Editing a minibinder against a Panagrolaimus davidi galectin

The starting design was an 82-residue helical minibinder set against a galectin from Panagrolaimus davidi, or possibly one domain of that protein.

Target: MTHELNVDSTYIRLVRPNDRFSITLTANYQKNIAFRIRADNQMVFVGCKGGMFRKPGENVTVNFFVQSEFDTFKISVDYTEVETAANENPFFGELQPRQELVKIIKIEVHSVDNDN

Starting design: MEEKTKEEKKEEVRDFLEEYGPLILKEYEKARKDKSPEGKYKLKKSIKNILAMIGFLLSQFPEKDRPELFKLILEWIKKRLQ

Predicted starting complex, target first:
């Protein structure tokens, strides 16, 4: 299986008191890609909830803020191919992408203490 | 790469506030009503969380846009703190 969307890390250690991190998404596909970012915890702020890539090599850096102390949580990057003529991200429209065409990248984030 | 319009930036701010704002403000409202020492600690923490939300949200935009977006954030918060 070819990874049409690359993330720079699928496992992140967030050493306290650091409460911010980022991921970088890079398009590896010749067709347009729409994406959505989700966190499985309400107290993790996602700076960019989604977007579209219109050519290979495009990238975006998504910033996160961990409001509360957690041991572990997950980030999901949902993505799907879109038509070249698409003007709107289907994840944020009334007509959601077909679920069987949506691919998901999971990123584990572990918030740890660094006492020594 | 798309350049965001002023209205797109404002919509992103509103979407962010609708996603995260109600829970944070609910914790603030709850903590305000509890006058115990535990309540005072939670109130201080809730205020820090509100400020952190504002700071993080603004940091997603160029500095030139922040004054206008800050006013939008404050208006949104003011309406919810009834």
């Amino acid at each position: 299986m070819t990874h049409e969307l690359n993330v720079d890390s699928t496992y992140i250690r967030l050493v306290r008191p650091n409460d911010r991190f980022s991921i970088t998404l890079t398009a590896n596909y010749q067709k347009n890609i729409a994406f959505r970012i989700r966190a499985d915890n309400q107290m993790v702020f996602v700076g960019c909830k989604g977007g579209m890539f219109r050519k290979p090599g495009e990238n975006v850096t998504v910033n996160f803020f961990v409001q509360s102390e957690f041991d572990t949580f997950k980030i999901s990057v949902d993505y799907t191919e879109v038509e070249t003529a698409a003007n709107e991200n289907p994840f944020f429209g009334e007509l959601q992408p077909r679920q069987e065409l949506v691919k998901i990248i999971k990123i584990e984030v572990h918030s740890v203490d660094n006492d020594n | 790469m798309e350049e965001k319009t002023k209205e797109e930036k404002k919509e992103e701010v509103r979407d962010f506030l609708e996603e995260y704002g109600p829970l944070i403000l609910k914790e603030y409202e709850k903590a305000r009503k509890d006058k115990s020492p535990e309540g005072k600690y939670k109130l201080k923490k809730s205020i820090k969380n509100i400020l952190a939300m504002i700071g993080f949200l603004l940091s997603q935009f160029p500095e030139k846009d922040r004054p206008e977006l800050f006013k939008l954030i404050l208006e949104w918060i003011k309406k919810r703190l009834q």

Two binder helices lay across the target's strands, with F16, Y20, I24, M53 and F56 gathered around target F45. Binder L23 touched target M43, and binder E2 formed a salt bridge with target R54. All structures and outcomes here were computed, not measured, with each effect resting on how a prediction model rated the interface. Each step edited the template, meaning the best design so far.

1. A52Q, in helix 2, was expected to help, and it became the template. Alanine had rested against target F65, and glutamine kept that contact, while binder N49 gained a hydrogen bond to target Q67. The longer side chain may have covered the ring better, or the benefit may have come through N49.

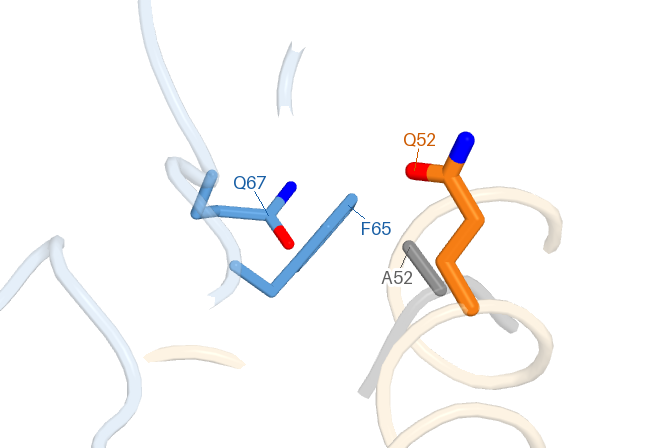
A52Q with target F65 and Q67, showing the old side chain in gray, the new one in orange and target residues in blue. In every panel, a dashed line is a polar contact in that particular model; only those that persist from model to model count as bonds in the text.

2. F56Y, also in helix 2, was predicted to be strongly deleterious. The phenylalanine had lain against target F45, G47, N63, F64 and F65, but with tyrosine the model could not place the binder reliably. The added hydroxyl may have lacked room or a polar partner.

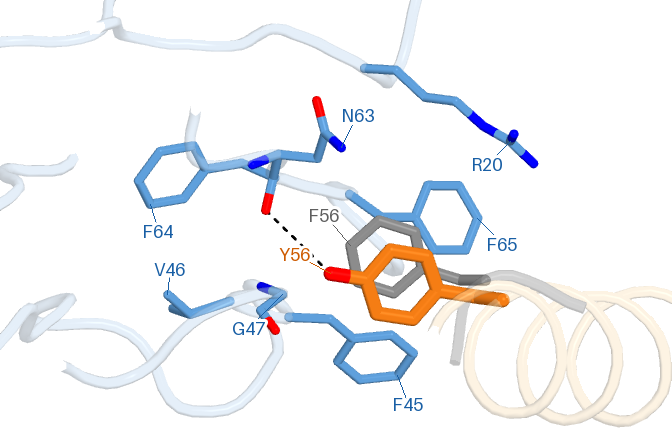
F56Y with target R20, F45, V46, G47 and N63 to F65.

3. E19Y, in helix 1, scored above the template and was carried forward. Glutamate had formed a salt bridge with target K49. Tyrosine instead leaned on target Q42 and hydrogen-bonded to it through its own backbone, while binder D15 took over the bridge. The design thus gained a contact without leaving the lysine unpaired.

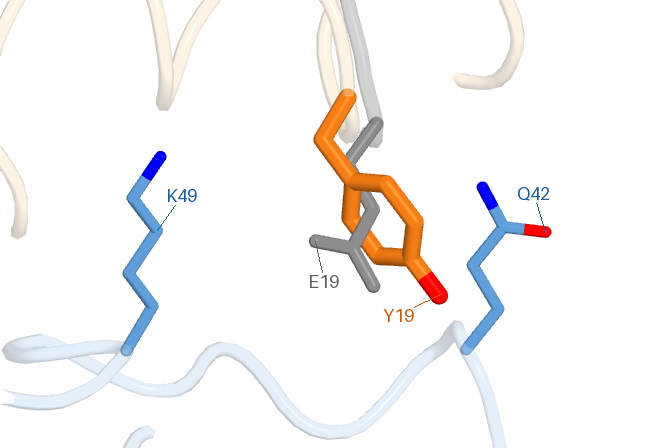
E19Y with target Q42 and K49.

4. Y20W, the next position along, made the design far less likely to bind, by the model. The tyrosine had touched target Q42 and F45 and hydrogen-bonded to the backbone of V44 and V46. Tryptophan yielded no dependable arrangement of the complex. It is bulkier and has no hydroxyl, so it probably suited this strand poorly.

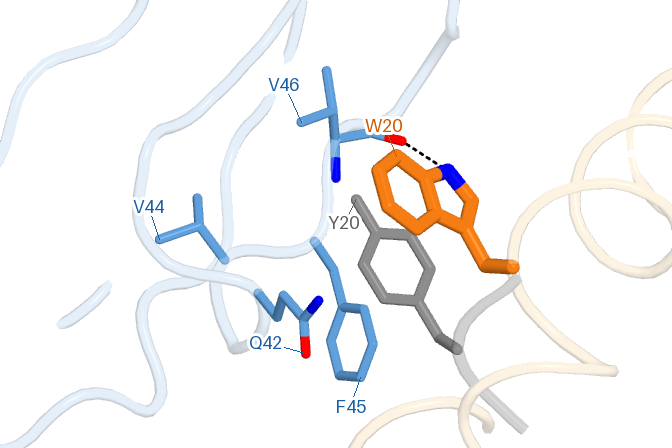
Y20W with target Q42, V44, F45 and V46.

5. S59D, in helix 2, was predicted to be neutral and was not kept. Serine had only grazed target R20, whereas aspartate formed a salt bridge with it. Charge pairs at the edge of an interface often do little more than repay the cost of shedding water, which may have applied here.

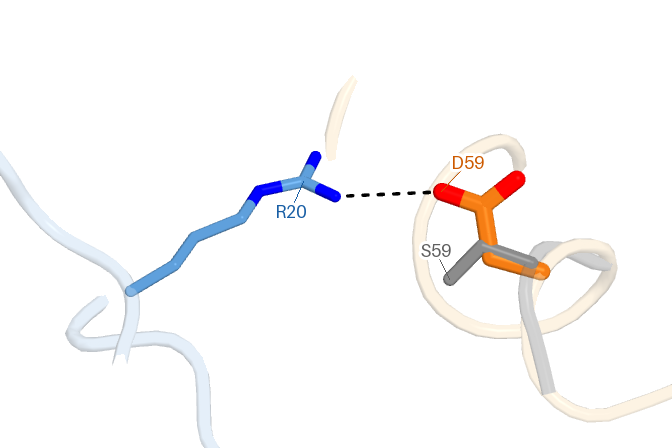
S59D with target R20.

6. E27I, in helix 1, scored level with the template, which stayed in place. Neither glutamate nor isoleucine made lasting contact with the target, so the new hydrophobic group apparently had nothing to cover.

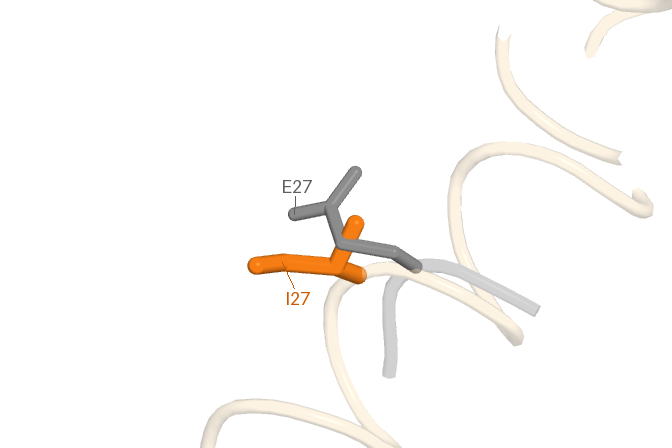
E27I, with no target residue near enough to be drawn.

7. N49R, in helix 2, was expected neither to help nor to hurt, and was set aside. Asparagine had touched target Q67 and hydrogen-bonded to it. Arginine lost the bond but stayed against Q67 and reached target M43, seemingly an even trade.

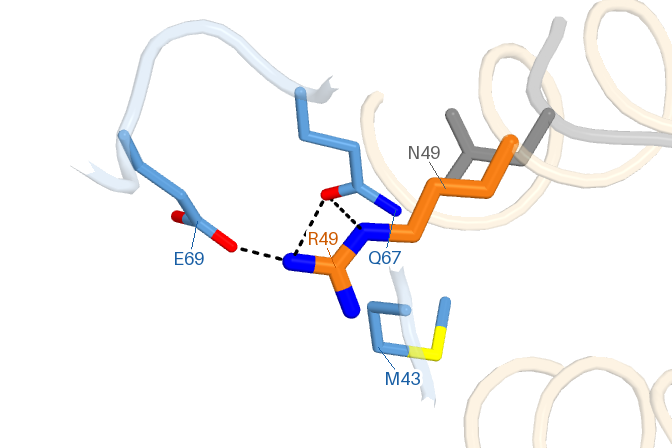
N49R with target M43, Q67 and E69.

8. N49F was predicted to destabilize the complex, so the asparagine remained. The ring gave up the hydrogen bond and spread over target M43, F45, F65 and Q67. Meanwhile binder I24 lost touch with Q67, and binder F56 met target R20. Since arginine had lost the same bond harmlessly, the likelier problem was a rigid ring disturbing its neighbours.

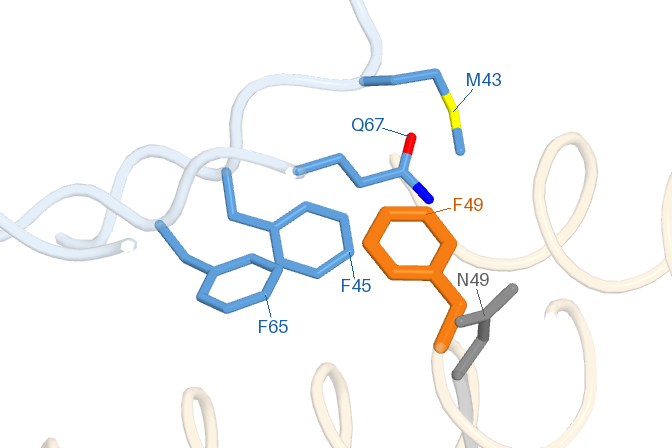
N49F with target M43, F45, F65 and Q67.

9. F56Y, tried on the template that now carried Y19, again scored far below it. The broad contact of phenylalanine with the target's F45 and N63 to F65 strands once more gave way to an uncertain placement. The change in helix 1 had evidently not made the hydroxyl acceptable.

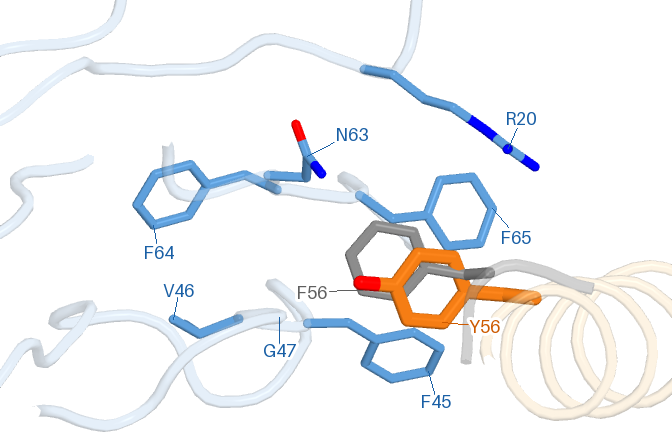
F56Y with target R20, F45, V46, G47 and N63 to F65.

10. M53F, in helix 2, was expected to hurt badly. Both side chains touched target F45, but with phenylalanine, binder F16 moved from F45 to target V46 and G47, and binder Y20 lost its bond to the backbone of target V44. A stiff ring probably could not mould itself into the space that flexible methionine filled.

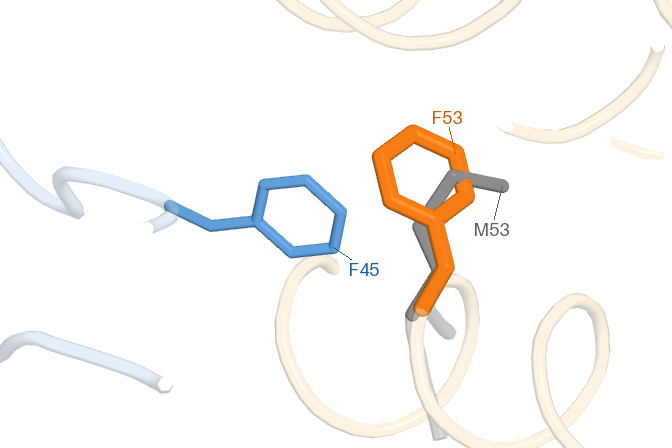
M53F with target F45.

11. With Q60F, further along helix 2, the model judged binding much less likely. Glutamine had sat against target G47 and hydrogen-bonded to target N63. Phenylalanine cannot make that bond, and no trustworthy binding position emerged. The lost bond, the added bulk or both could have been responsible.

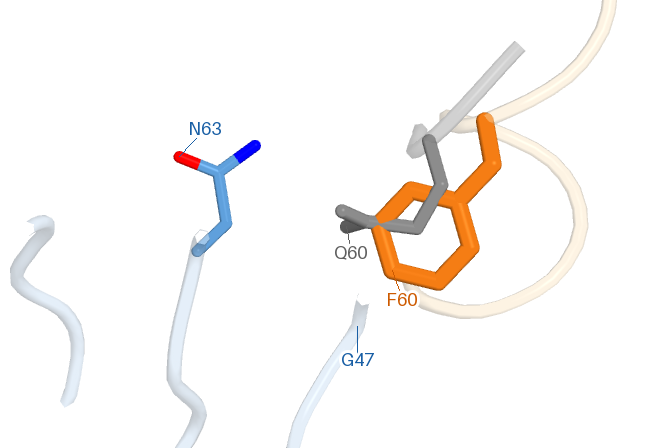
Q60F with target G47 and N63.

12. I24Q, in helix 1, was predicted to stabilize the complex greatly, and it joined the template. Isoleucine had pressed against target F45 and Q67, whereas glutamine hydrogen-bonded to Q67. Binder N49 switched from a side-chain bond to a backbone bond with that same residue, and binder F56 added contact with target V46. The amide of Q67 apparently preferred a polar partner, which may have let both helices settle better.

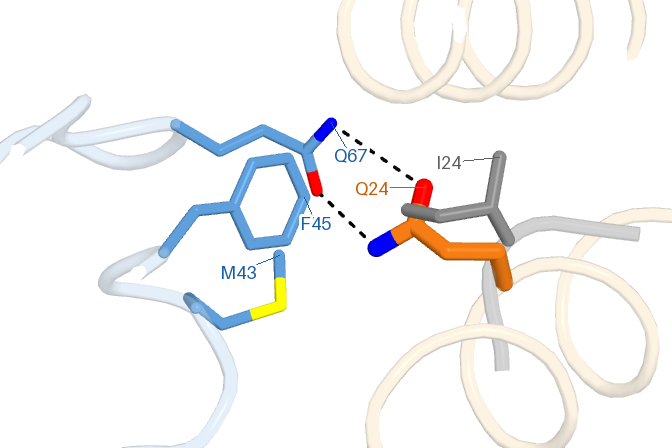
I24Q with target M43, F45 and Q67.

13. Y19Q scored about the same as the template, and the tyrosine was retained. Glutamine made no persistent target contact, so the packing and backbone bond with target Q42 disappeared. Binder Y20 also lost its contact with Q42 and its bond to target V44. These contacts seemed dispensable in this template, and the gain in step 3 may have owed more to removing glutamate than to adding a ring.

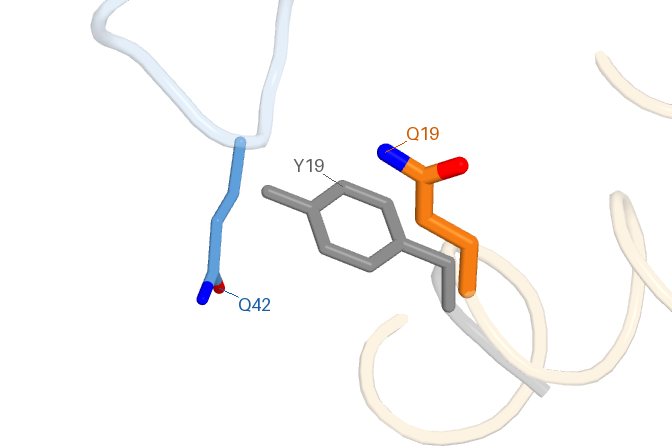
Y19Q with target Q42.

14. Y20W, now alongside Q24, was predicted to be severely deleterious. This time the model did place the binder. Tyrosine had touched target Q42, V44 and F45, and tryptophan added V46, but the backbone hydrogen bonds shifted from V44 and V46 to Q42 and V44. Both attempts suggested that tyrosine's shape and bonding mattered more than a larger surface.

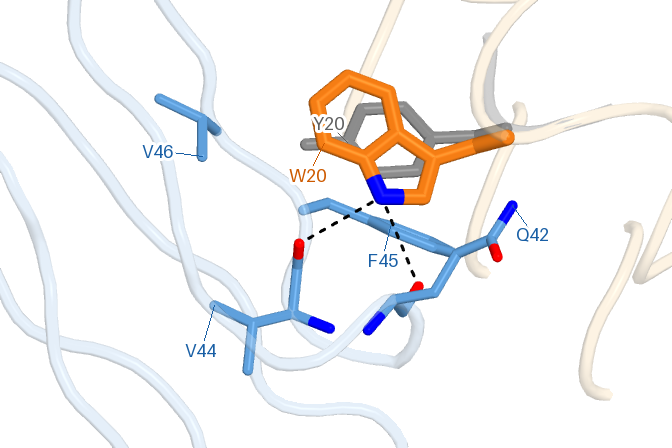
Y20W with target Q42, V44, F45 and V46.

15. N49G was expected to make no real difference, and the template stood. Glycine lost the packing of asparagine against target Q67 but kept the hydrogen bond, which came from the binder's backbone and needed no side chain. As with arginine, the position seemed tolerant when no bulky ring was involved.

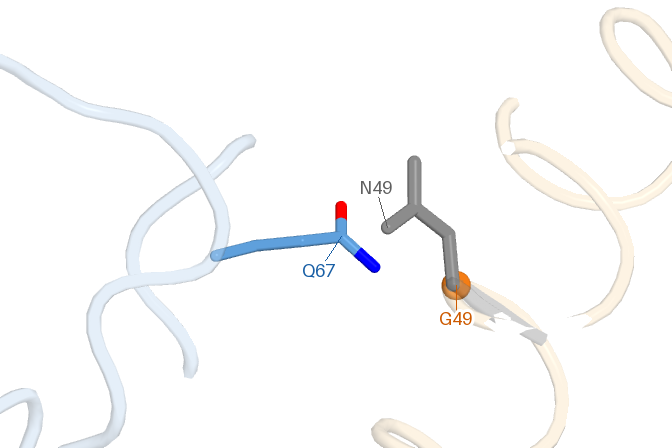
N49G with target Q67.

16. M53F, repeated with Q24 present, was predicted to destabilize the complex sharply and was discarded. The ring touched target F45 as methionine had, but binder Y19 lost its backbone bond to target Q42, and binder F56 lost contact with target V46. Different contacts suffered than in step 10, yet both results pointed to crowding that shifted the surrounding interface.

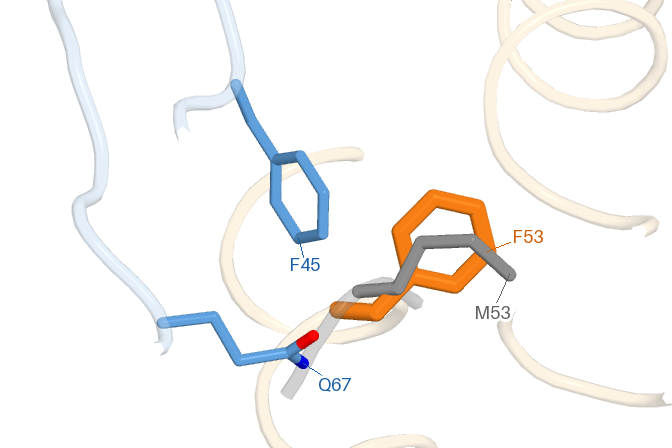
M53F with target F45 and Q67.

The best design overall was the one from step 12, carrying E19Y+I24Q+A52Q. It scored far above the starting design, and the model was confident of its interface.

Final design: MEEKTKEEKKEEVRDFLEYYGPLQLKEYEKARKDKSPEGKYKLKKSIKNILQMIGFLLSQFPEKDRPELFKLILEWIKKRLQ

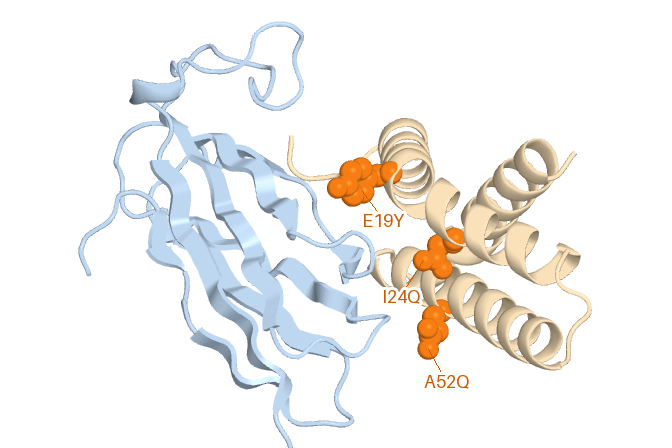
The whole final complex, with the target pale blue, the binder pale orange and side chains that differ from the start as orange spheres.

For this target, the predictions favored a closely fitted cluster around its F45, made of binder F16, Y20, M53 and F56. Position 20 did best with tyrosine bonding to the target backbone, position 53 with flexible methionine, and position 56 with phenylalanine spanning the strands. Around that core, the model favored glutamine at 24 for target Q67, at 52 against target F65, and at 60 for target N63. Position 19 suited uncharged tyrosine or glutamine, with binder D15 pairing with target K49. Position 49 accepted asparagine, arginine or glycine, and the edits at 27 and 59 offered no predicted gain.

The predictions argued against enlarging the aromatics at 20 and 56, and against putting phenylalanine at 49, 53 or 60. They favored keeping the core's shape and matching the target's nearby amides with polar partners.